# A Nanobody at the Serine-Bearing Helix of Acyl Carrier Protein

The most distinctive residue of this site is a serine. In acyl carrier proteins, the serine of the Asp-Ser-Leu motif carries the phosphopantetheine arm on which acyl chains ride. The target here is the acyl carrier protein from Streptomyces, possibly one domain of a longer chain, and the binder is a nanobody. All structures were modelled, and whether a substitution helped, hurt or made no difference to binding was likewise computed, not measured.

Target sequence: MSLYEPVRQCMSQHFNIPVEEITTNATLNDLGMDSLALIELVCVLKEEVHPGLSDADVAVTPDSTFSQAVQAVEAAVASLNAPTDSFPSAALRAAVQK

Starting nanobody sequence: EVQLVESGGGLVQAGGSLRLSCAASGRTSIITSSGWFRQAPGKERTFVARINLSKGSAYYADSVKGRFTISRDNAKNTVYLQMNSLKPEDTAIYYCAASVSDDDGLFEMYWGQGTQVTVSS

This is the structural model for those sequences.
């Protein structure tokens, strides 16, 4: 199940970005998203799209496209079913903090 | 590098006010936005407020809208969080965070050590 449209609508509403600007190939930088805004987005997605999403790691950069960001969120959601402990939230914090 | 130091936390009665400060030092010219997150005991960190330092645009979590105000003093490299009408539910460690511009292709941000806010009923 794709999270593409749920994430797109959530991002548009919270950050006041016209939904037509959130296209597959738009980069996060083009949309005005810095690393703090991405942490903010994960918090909002936990509340509105997937309550099981926790400090799951979302590996994105300013040059990531919207499509790649959605794929990173989908990967984080998929890791909730990992056979052992889920990927620790420390990895997301380390990547963003650097 | 950038260092962030929070201050202004403490114990306050419900309905009261506190003003948190986040002073940045080091290479502060590369900071693009700054904000506040909070973590209550046993809970995950949650978003409180963010300000874009060039445009002054502010964003707030729904739970604090109308009660909290984020502001900046770019000359002092300091961001403030004015917290009014405080509730016991606002009790948490408050962390300042800053996002920086970087050429490495990775998102970078810095966190302070946190300041405790306790709201008694």
């Amino acid at each position: 199940m794709s999270l593409y449209e749920p994430v797109r609508q959530c991002m548009s509403q919270h950050f006041n970005i016209p939904v037509e600007e959130i296209t597959t190939n738009a980069t996060l930088n083009d949309l005005g998203m810095d690393s703090l805004a991405l942490i903010e987005l994960v918090c909002v997605l936990k509340e509105e799209v997937h309550p099981g999403l926790s400090d799951a790691d979302v590996a994105v950069t300013p040059d990531s496209t919207f499509s790649q960001a959605v794929q990173a969120v989908e990967a984080a959601v998929a890791s909730l079913n990992a056979p052992t402990d889920s990927f620790p939230s420390a990895a997301l914090r380390a990547a963003v903090q650097k | 590098e950038v260092q962030l130091v929070e201050s202004g936390g403490g114990l306050v009665q419900a309905g009261g006010s506190l003003r948190l400060s986040c002073a940045a030092s080091g290479r502060t010219s590369i900071i693009t936005s700054s904000g506040w997150f909070r973590q209550a005991p046993g809970k995950e960190r949650t978003f409180v407020a963010r300000i874009n330092l060039s445009k002054g645009s502010a964003y707030y979590a729904d739970s604090v809208k109308g009660r909290f105000t984020i502001s900046r003093d770019n000359a002092k490299n300091t961001v403030y969080l004015q917290m009014n009408s405080l509730k016991p539910e606002d009790t948490a460690i408050y962390y300042c965070a800053a996002s920086v511009s970087d050429d490495d292709g990775l998102f970078e941000m810095y966190w302070g050590q946190g300041t405790q806010v306790t709201v008694s009923s």

Residues are numbered sequentially along each chain as shown, so the nanobody numbers are not those of a standard antibody scheme.

The serine is the target's Ser35. Asp34 precedes it in a loop, and Leu36, Ala37, Ile39, Glu40 and Cys43 follow along a helix. The site thus offers an acidic residue, a small polar one and a greasy strip edged with more acid. In the starting model, the binder's Thr32 and Ser33 (CDR1) hydrogen-bonded to Asp34, and its Ser99 (CDR3) to the backbone of Ser35. Its framework Phe37 and CDR3 Met109 covered Leu36 and Ile39, while framework Phe47 lay against Glu40 and Cys43. Arg50 (CDR2) paired with Glu40, and framework Glu44 with the target's Lys46.

## 1. Y59F

The first variant changed Tyr59, a CDR2 residue whose ring lay against the target's Phe15. The substitution removes the hydroxyl and keeps the ring. It was predicted to leave binding about the same, and the starting design remained the best design so far. Phe59 kept the contact with Phe15, which suggests that the aromatic ring matters here more than the hydroxyl.

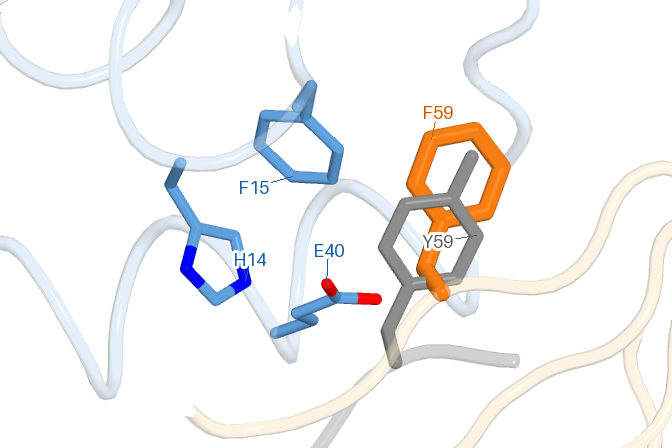
Close-up of Y59F, with the old Tyr59 side chain in gray, the new Phe59 in orange and the target's His14, Phe15 and Glu40 in blue. Only one of the repeated predictions is pictured each time, with dashes for its possible hydrogen bonds; the discussion ignores those that don't recur across predictions.

## 2. S33N

Ser33 sits in CDR1, where it hydrogen-bonded to the target's Asp34. The substitution to Asn keeps a polar side chain but makes it larger. This variant was predicted to diminish binding, so Ser33 stayed. The model could not place the altered interface reliably, so no new contacts can be described. Since Asn can still hydrogen-bond, its extra size is the likelier problem.

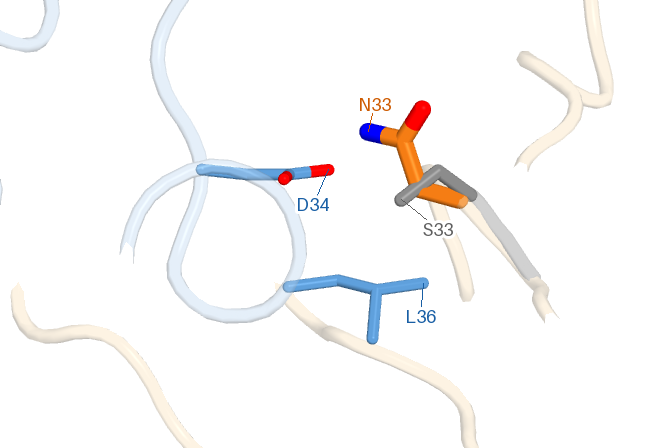
Close-up of S33N laid onto the earlier design's pose, with the target's Asp34 and Leu36.

## 3. G35Y

Gly35, at the end of CDR1, made only a marginal contact with the target's Leu36. Tyr puts a large aromatic side chain where there had been none. Binding was predicted to diminish by a wide margin, and the best design so far was unchanged. No trustworthy arrangement emerged for Tyr35. The likely reason is bulk, at a position that had been occupied by the smallest residue.

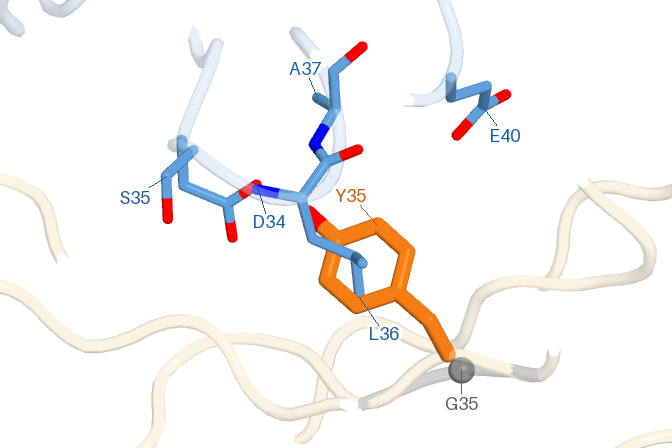
Close-up of G35Y laid onto the earlier design's pose, with the target's Asp34, Ser35, Leu36, Ala37 and Glu40.

## 4. G35L

The same glycine, with its slight contact to Leu36, was next replaced by Leu, which is smaller than Tyr and purely hydrophobic. Again the substitution was predicted to diminish binding greatly, and Gly35 was retained. The modelled pose was too uncertain to read contacts from. A greasy side chain might have been expected to suit Leu36, so the result points once more to a lack of room.

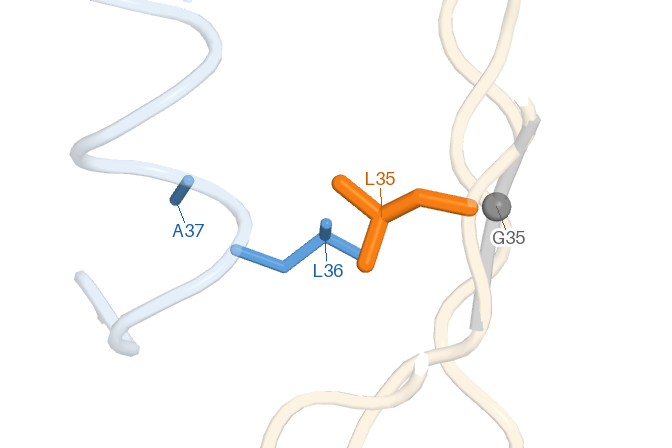
Close-up of G35L laid onto the earlier design's pose, with the target's Leu36 and Ala37.

## 5. F107S

Phe107, in CDR3, had one of the broadest contacts in the starting model, lying against the target's Asp34, Ser35, Leu38, Val60 and Pro62. Ser gives up nearly all of that surface. Even so, binding was predicted to be about the same, and Phe107 stayed in the best design so far. The binder shifted in its modelled pose, and Ser107 hydrogen-bonded to the target's Ser35. That polar contact may have offset some of the lost packing.

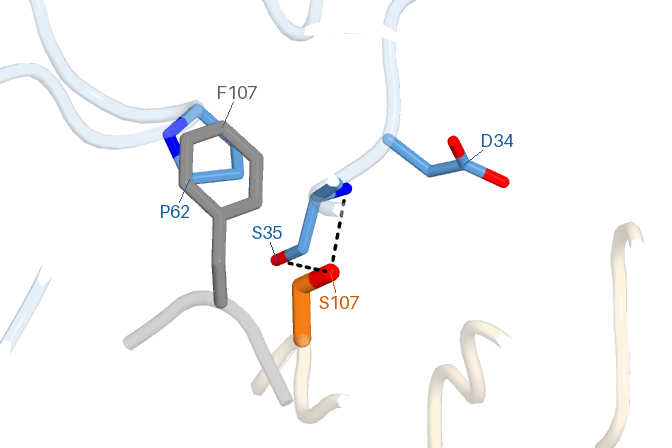
Close-up of F107S with the old binder laid onto the new pose, showing the target's Asp34, Ser35 and Pro62.

## 6. S99R

Ser99, in CDR3, nestled against the target's Asp34 and Leu36, and its side chain hydrogen-bonded to the backbone of Ser35. Arg is far longer and positively charged. The variant was predicted to diminish binding severely, and Ser99 was kept. No dependable pose was found. An acidic neighbor such as Asp34 might seem to invite Arg, but the side chain is probably too large for a place that held a serine.

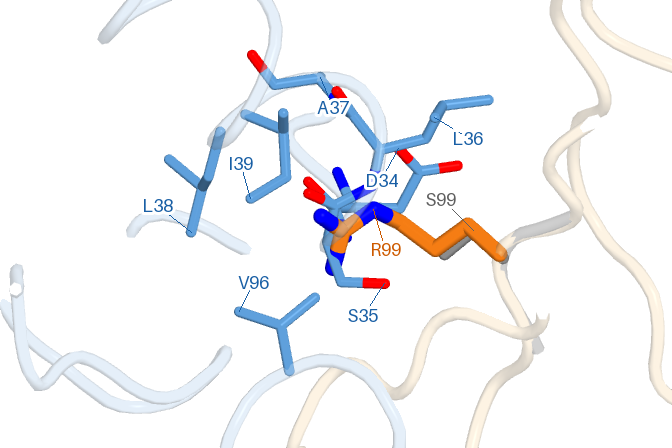
Close-up of S99R laid onto the earlier design's pose, with the target's Asp34, Ser35, Leu36, Ala37, Leu38, Ile39 and Val96.

## 7. S33T

This variant returned to Ser33 and its hydrogen bond to the target's Asp34. Thr keeps the hydroxyl and adds one methyl group. Binding was nevertheless predicted to diminish, and the best design so far stood. The model was again unsure of the interface. Asn and Thr can both hydrogen-bond and both are larger than Ser, so limited space is an explanation that fits the two results.

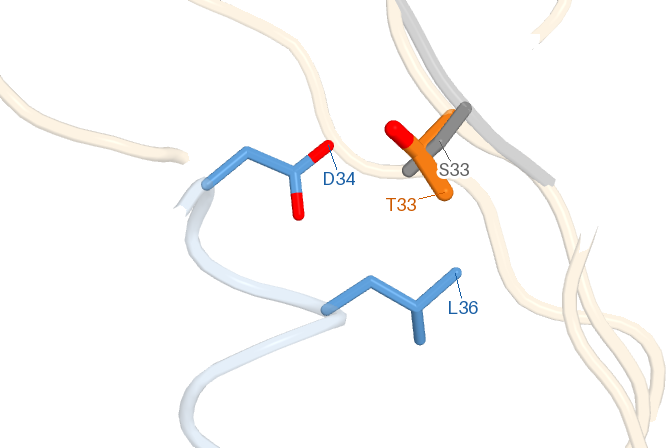
Close-up of S33T laid onto the earlier design's pose, with the target's Asp34 and Leu36.

## 8. R50E

Arg50, in CDR2, lay over the target's Leu36 and Ala37 and formed a salt bridge with Glu40. The substitution to Glu reverses its charge. A large loss of binding was predicted, and Arg50 remained. The pose could not be modelled with confidence, but the chemistry is plain: the salt bridge cannot form, and a second acid near Glu40 would be expected to repel it.

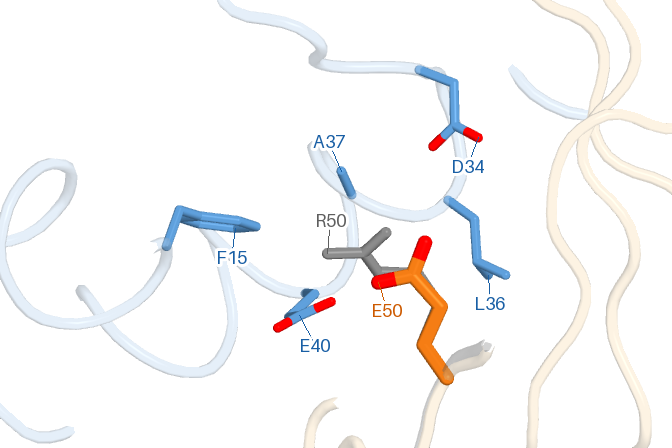
Close-up of R50E laid onto the earlier design's pose, with the target's Phe15, Asp34, Leu36, Ala37 and Glu40.

## 9. S34D

The binder's Ser34, in CDR1, only grazed the target's Leu36. Asp brings a negative charge to that spot. The variant was predicted to diminish binding, and Ser34 was retained. The model offered no reliable new contacts. A charged side chain is a poor match for nonpolar Leu36, which may account for the loss.

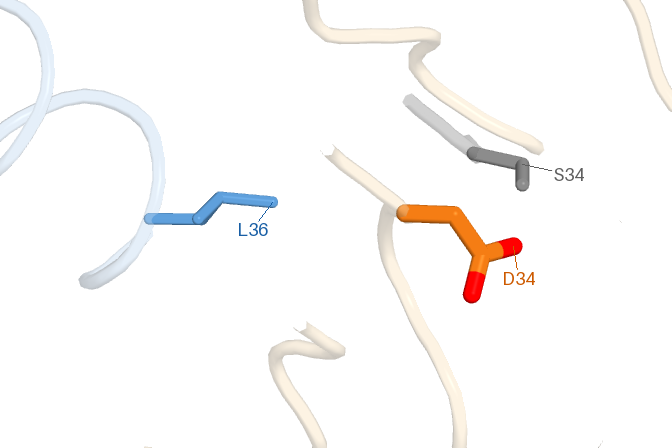
Close-up of S34D, with the target's Leu36.

## 10. S99Y

Ser99, with its contacts to the target's Asp34 and Leu36 and its hydrogen bond to the backbone of Ser35, was now replaced by Tyr, which is large and aromatic but uncharged. Binding was predicted to drop steeply, leaving the best design so far in place. As with Arg, no credible pose resulted. The two side chains differ in charge but share bulk, so size is the simpler explanation.

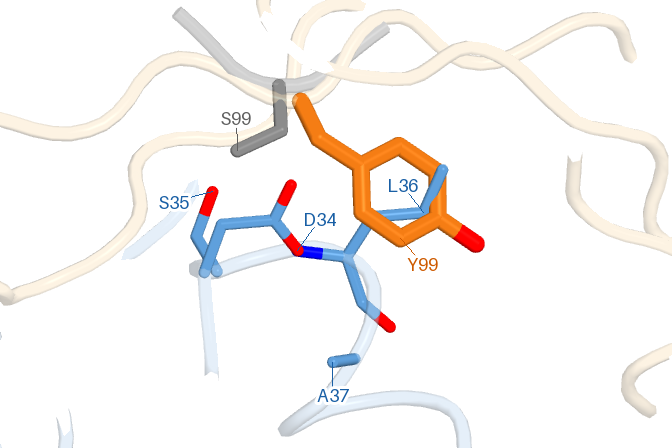
Close-up of S99Y laid onto the earlier design's pose, with the target's Asp34, Ser35, Leu36 and Ala37.

## 11. F107D

At Phe107, with its wide contact across Asp34, Ser35, Leu38, Val60 and Pro62 of the target, the substitution to Asp swaps a large ring for a small acid. It was predicted to boost binding, and Asp107 was carried forward into a new best design so far. Of the old contacts, only the one with Pro62 remained. The contacts therefore do not explain the gain. Ser, also small and polar, had brought none, so the negative charge may be what helps.

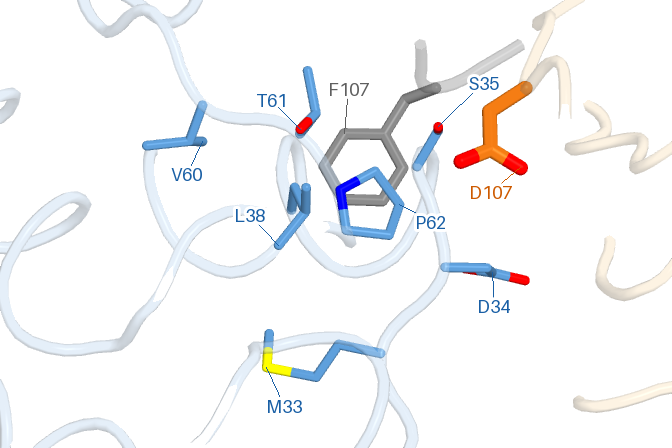
Close-up of F107D, with the target's Met33, Asp34, Ser35, Leu38, Val60, Thr61 and Pro62.

## 12. D107A

Asp107 touched the target's Pro62. Ala is similarly small but has no charge. Compared with the Asp107 design, this variant was predicted to diminish binding, so Asp107 stayed. Ala107 still met Pro62, while elsewhere the binder's Phe47 lost its contact with the target's His14. Because the Pro62 contact survived, the missing charge is the more likely cause, though its partner is not evident from the contacts.

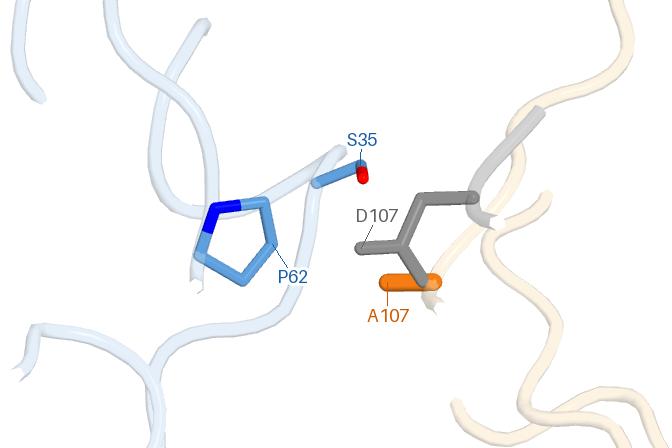
Close-up of D107A, with the target's Ser35 and Pro62.

## 13. S34M

The binder's Ser34 still made only a light contact with the target's Leu36. Met is longer, flexible and nonpolar. The substitution was predicted to boost binding, and Met34 joined Asp107 in the best design so far. Met34 itself touched Leu36 no more than Ser34 had, but Ser99 gained a hydrogen bond from its side chain to the backbone of Leu36. The benefit may thus be partly indirect, with a nonpolar residue suiting this spot better than the charged Asp tried earlier.

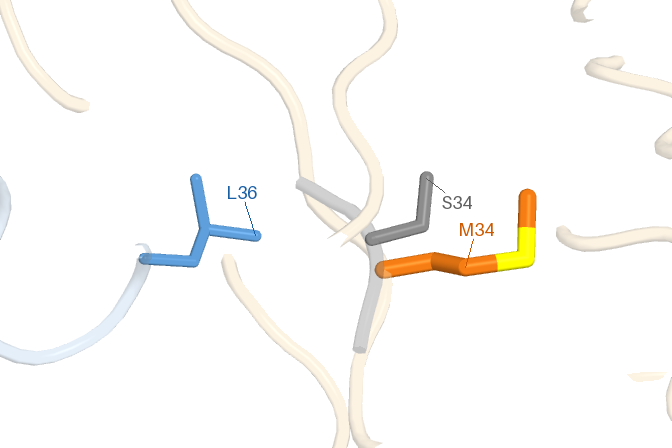
Close-up of S34M, with the target's Leu36.

## 14. M109V

Met109, in CDR3, packed against the target's Ser35, Leu36 and Ile39. Val is shorter and branched, but still hydrophobic. The variant was predicted to boost binding, and Val109 was carried forward with Met34 and Asp107. Val109 met the same three residues, so the contacts do not show where the gain came from. A more compact, less flexible side chain may simply fit better.

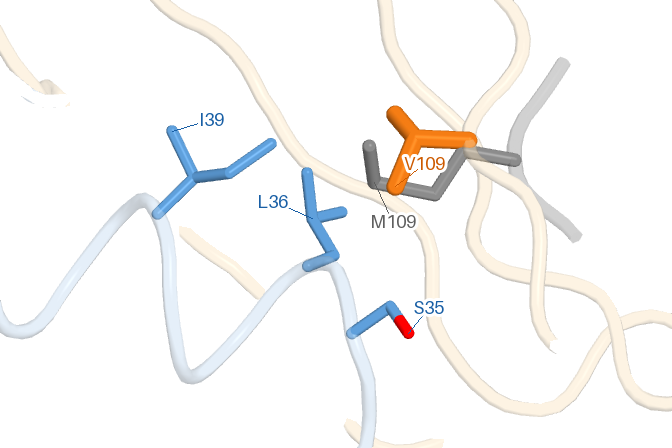
Close-up of M109V, with the target's Ser35, Leu36 and Ile39.

## 15. E108Q

Glu108, in CDR3, had no lasting contact with the target. Gln is almost the same size but neutral. Binding was predicted to be essentially unchanged, and Glu108 stayed. Gln108 came into faint contact with the target's Ser35. With so little touching the target before or after, a small effect is unsurprising.

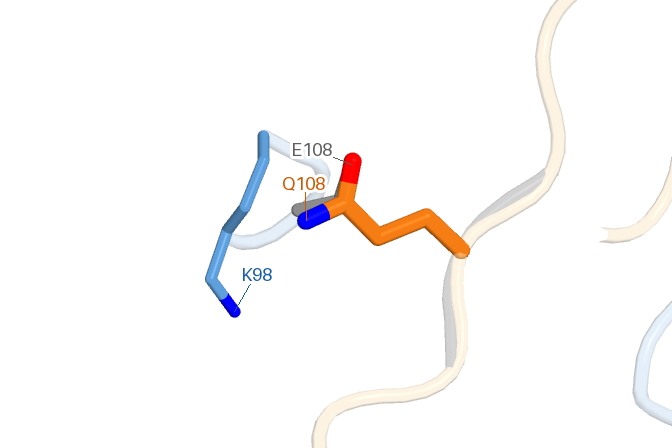
Close-up of E108Q, with the target's Lys98.

## 16. Y59K

Tyr59 still rested on the target's Phe15. Lys replaces the ring with a flexible, positively charged chain. The variant was predicted to diminish binding heavily, and Tyr59 was kept. Lys59 turned to His14, packing against it and hydrogen-bonding to its backbone. Elsewhere, the binder's Arg50 no longer packed against Glu40, Ala97 came away from Leu36, and Asp62 was no longer near the like-charged Glu48. Loss of the aromatic contact with Phe15 is the probable root of the drop.

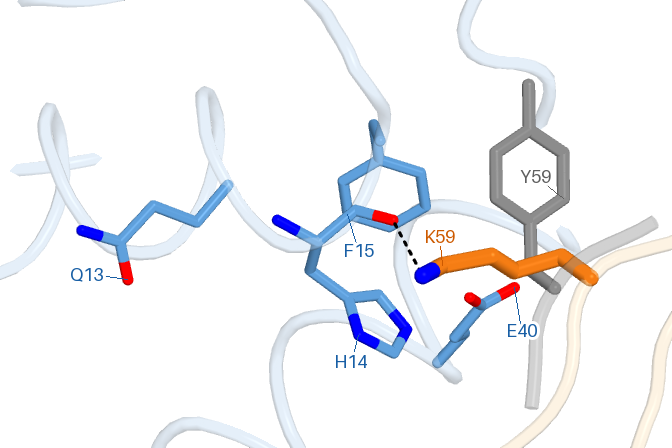
Close-up of Y59K, with the target's Gln13, His14, Phe15 and Glu40.

## 17. S99K

By now Ser99 packed against the target's Asp34 and Leu36, and its side chain hydrogen-bonded to the backbone of both Ser35 and Leu36. Lys is long and positively charged. A very large loss of binding was predicted, and Ser99 held its place. The new interface could not be resolved with any certainty. Lys, Arg and Tyr are all much bigger than Ser, which again suggests a tight fit.

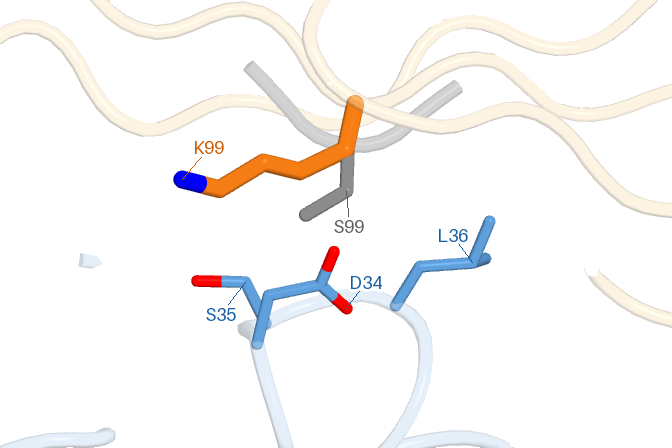
Close-up of S99K, with the target's Asp34, Ser35 and Leu36.

## 18. Y59F

The loss of the Tyr59 hydroxyl was examined again, now alongside Met34, Asp107 and Val109. Tyr59 touched the target's Phe15, and so did Phe59. Binding was once more predicted to be about the same, and Tyr59 was retained. The likely reading is also unchanged: the ring does the work, and the hydroxyl adds little.

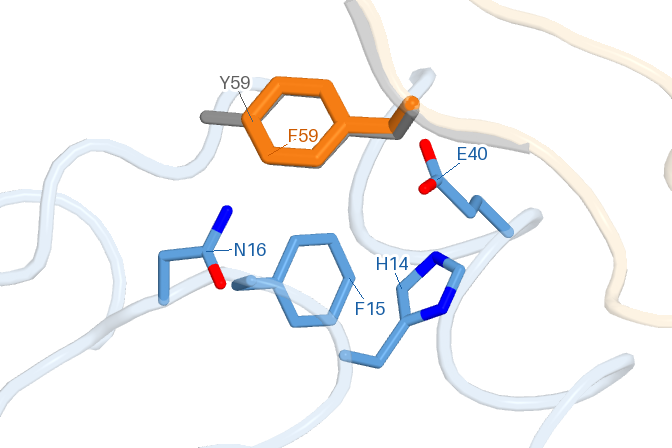
Close-up of Y59F, with the target's His14, Phe15, Asn16 and Glu40.

## The best design overall

The best design overall was the one carrying F107D/S34M/M109V. It was predicted to bind far better than the starting nanobody, and its interface was modelled with confidence.

Final nanobody sequence: EVQLVESGGGLVQAGGSLRLSCAASGRTSIITSMGWFRQAPGKERTFVARINLSKGSAYYADSVKGRFTISRDNAKNTVYLQMNSLKPEDTAIYYCAASVSDDDGLDEVYWGQGTQVTVSS

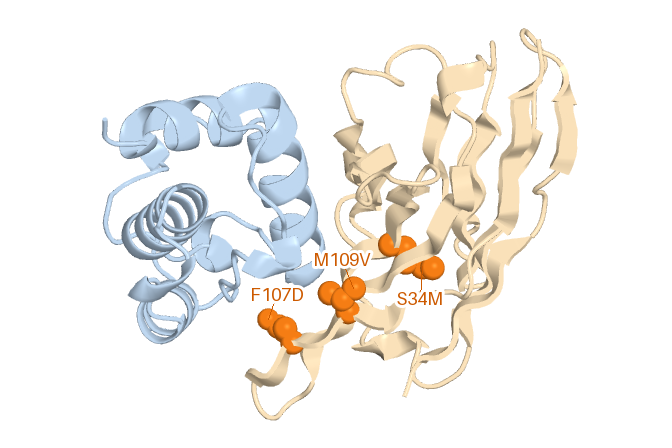
The whole final complex, with the target in pale blue, the binder in pale orange and the side chains that differ from the start as orange spheres.

## What this target wants from a binder

The predictions favor a small, polar residue facing the target's Asp34-Ser35-Leu36 stretch. Ser99 is the clearest case: it hydrogen-bonds to the backbone there, and Arg, Tyr and Lys were all predicted to be very costly. Ser33, beside Asp34, also appears to need its small size, since even Thr was predicted to weaken binding. Gly35 should stay as it is, as both larger residues tried there were strongly disfavored.

Around Leu36 and Ile39, the predictions favor compact hydrophobic side chains. Val109 was preferred to Met, and at position 34 Met was preferred to Ser, whereas Asp was disfavored. Phe37 and Phe47 cover the same greasy strip, reaching Cys43, and Phe47 also meets His14. Neither was varied, so their importance is inferred from contacts alone.

Charge should complement the helix. Arg50 pairs with Glu40, and reversing its charge was predicted to be very harmful. Glu44 with Lys46 and Arg45 with Asp55 follow the same logic, though they were not tested. The binder's Asp62 lies near the target's Glu48, a like-charged pairing that is best avoided in principle, but it too went untested.

Position 59 calls for an aromatic ring against Phe15: Tyr and Phe were predicted to be equivalent, and Lys far worse. Position 107, near Pro62, favors Asp over Phe, Ser or Ala, which hints at a role for negative charge that the contacts do not explain. A broad hydrophobic contact, as Phe107 showed, is not necessarily worth keeping.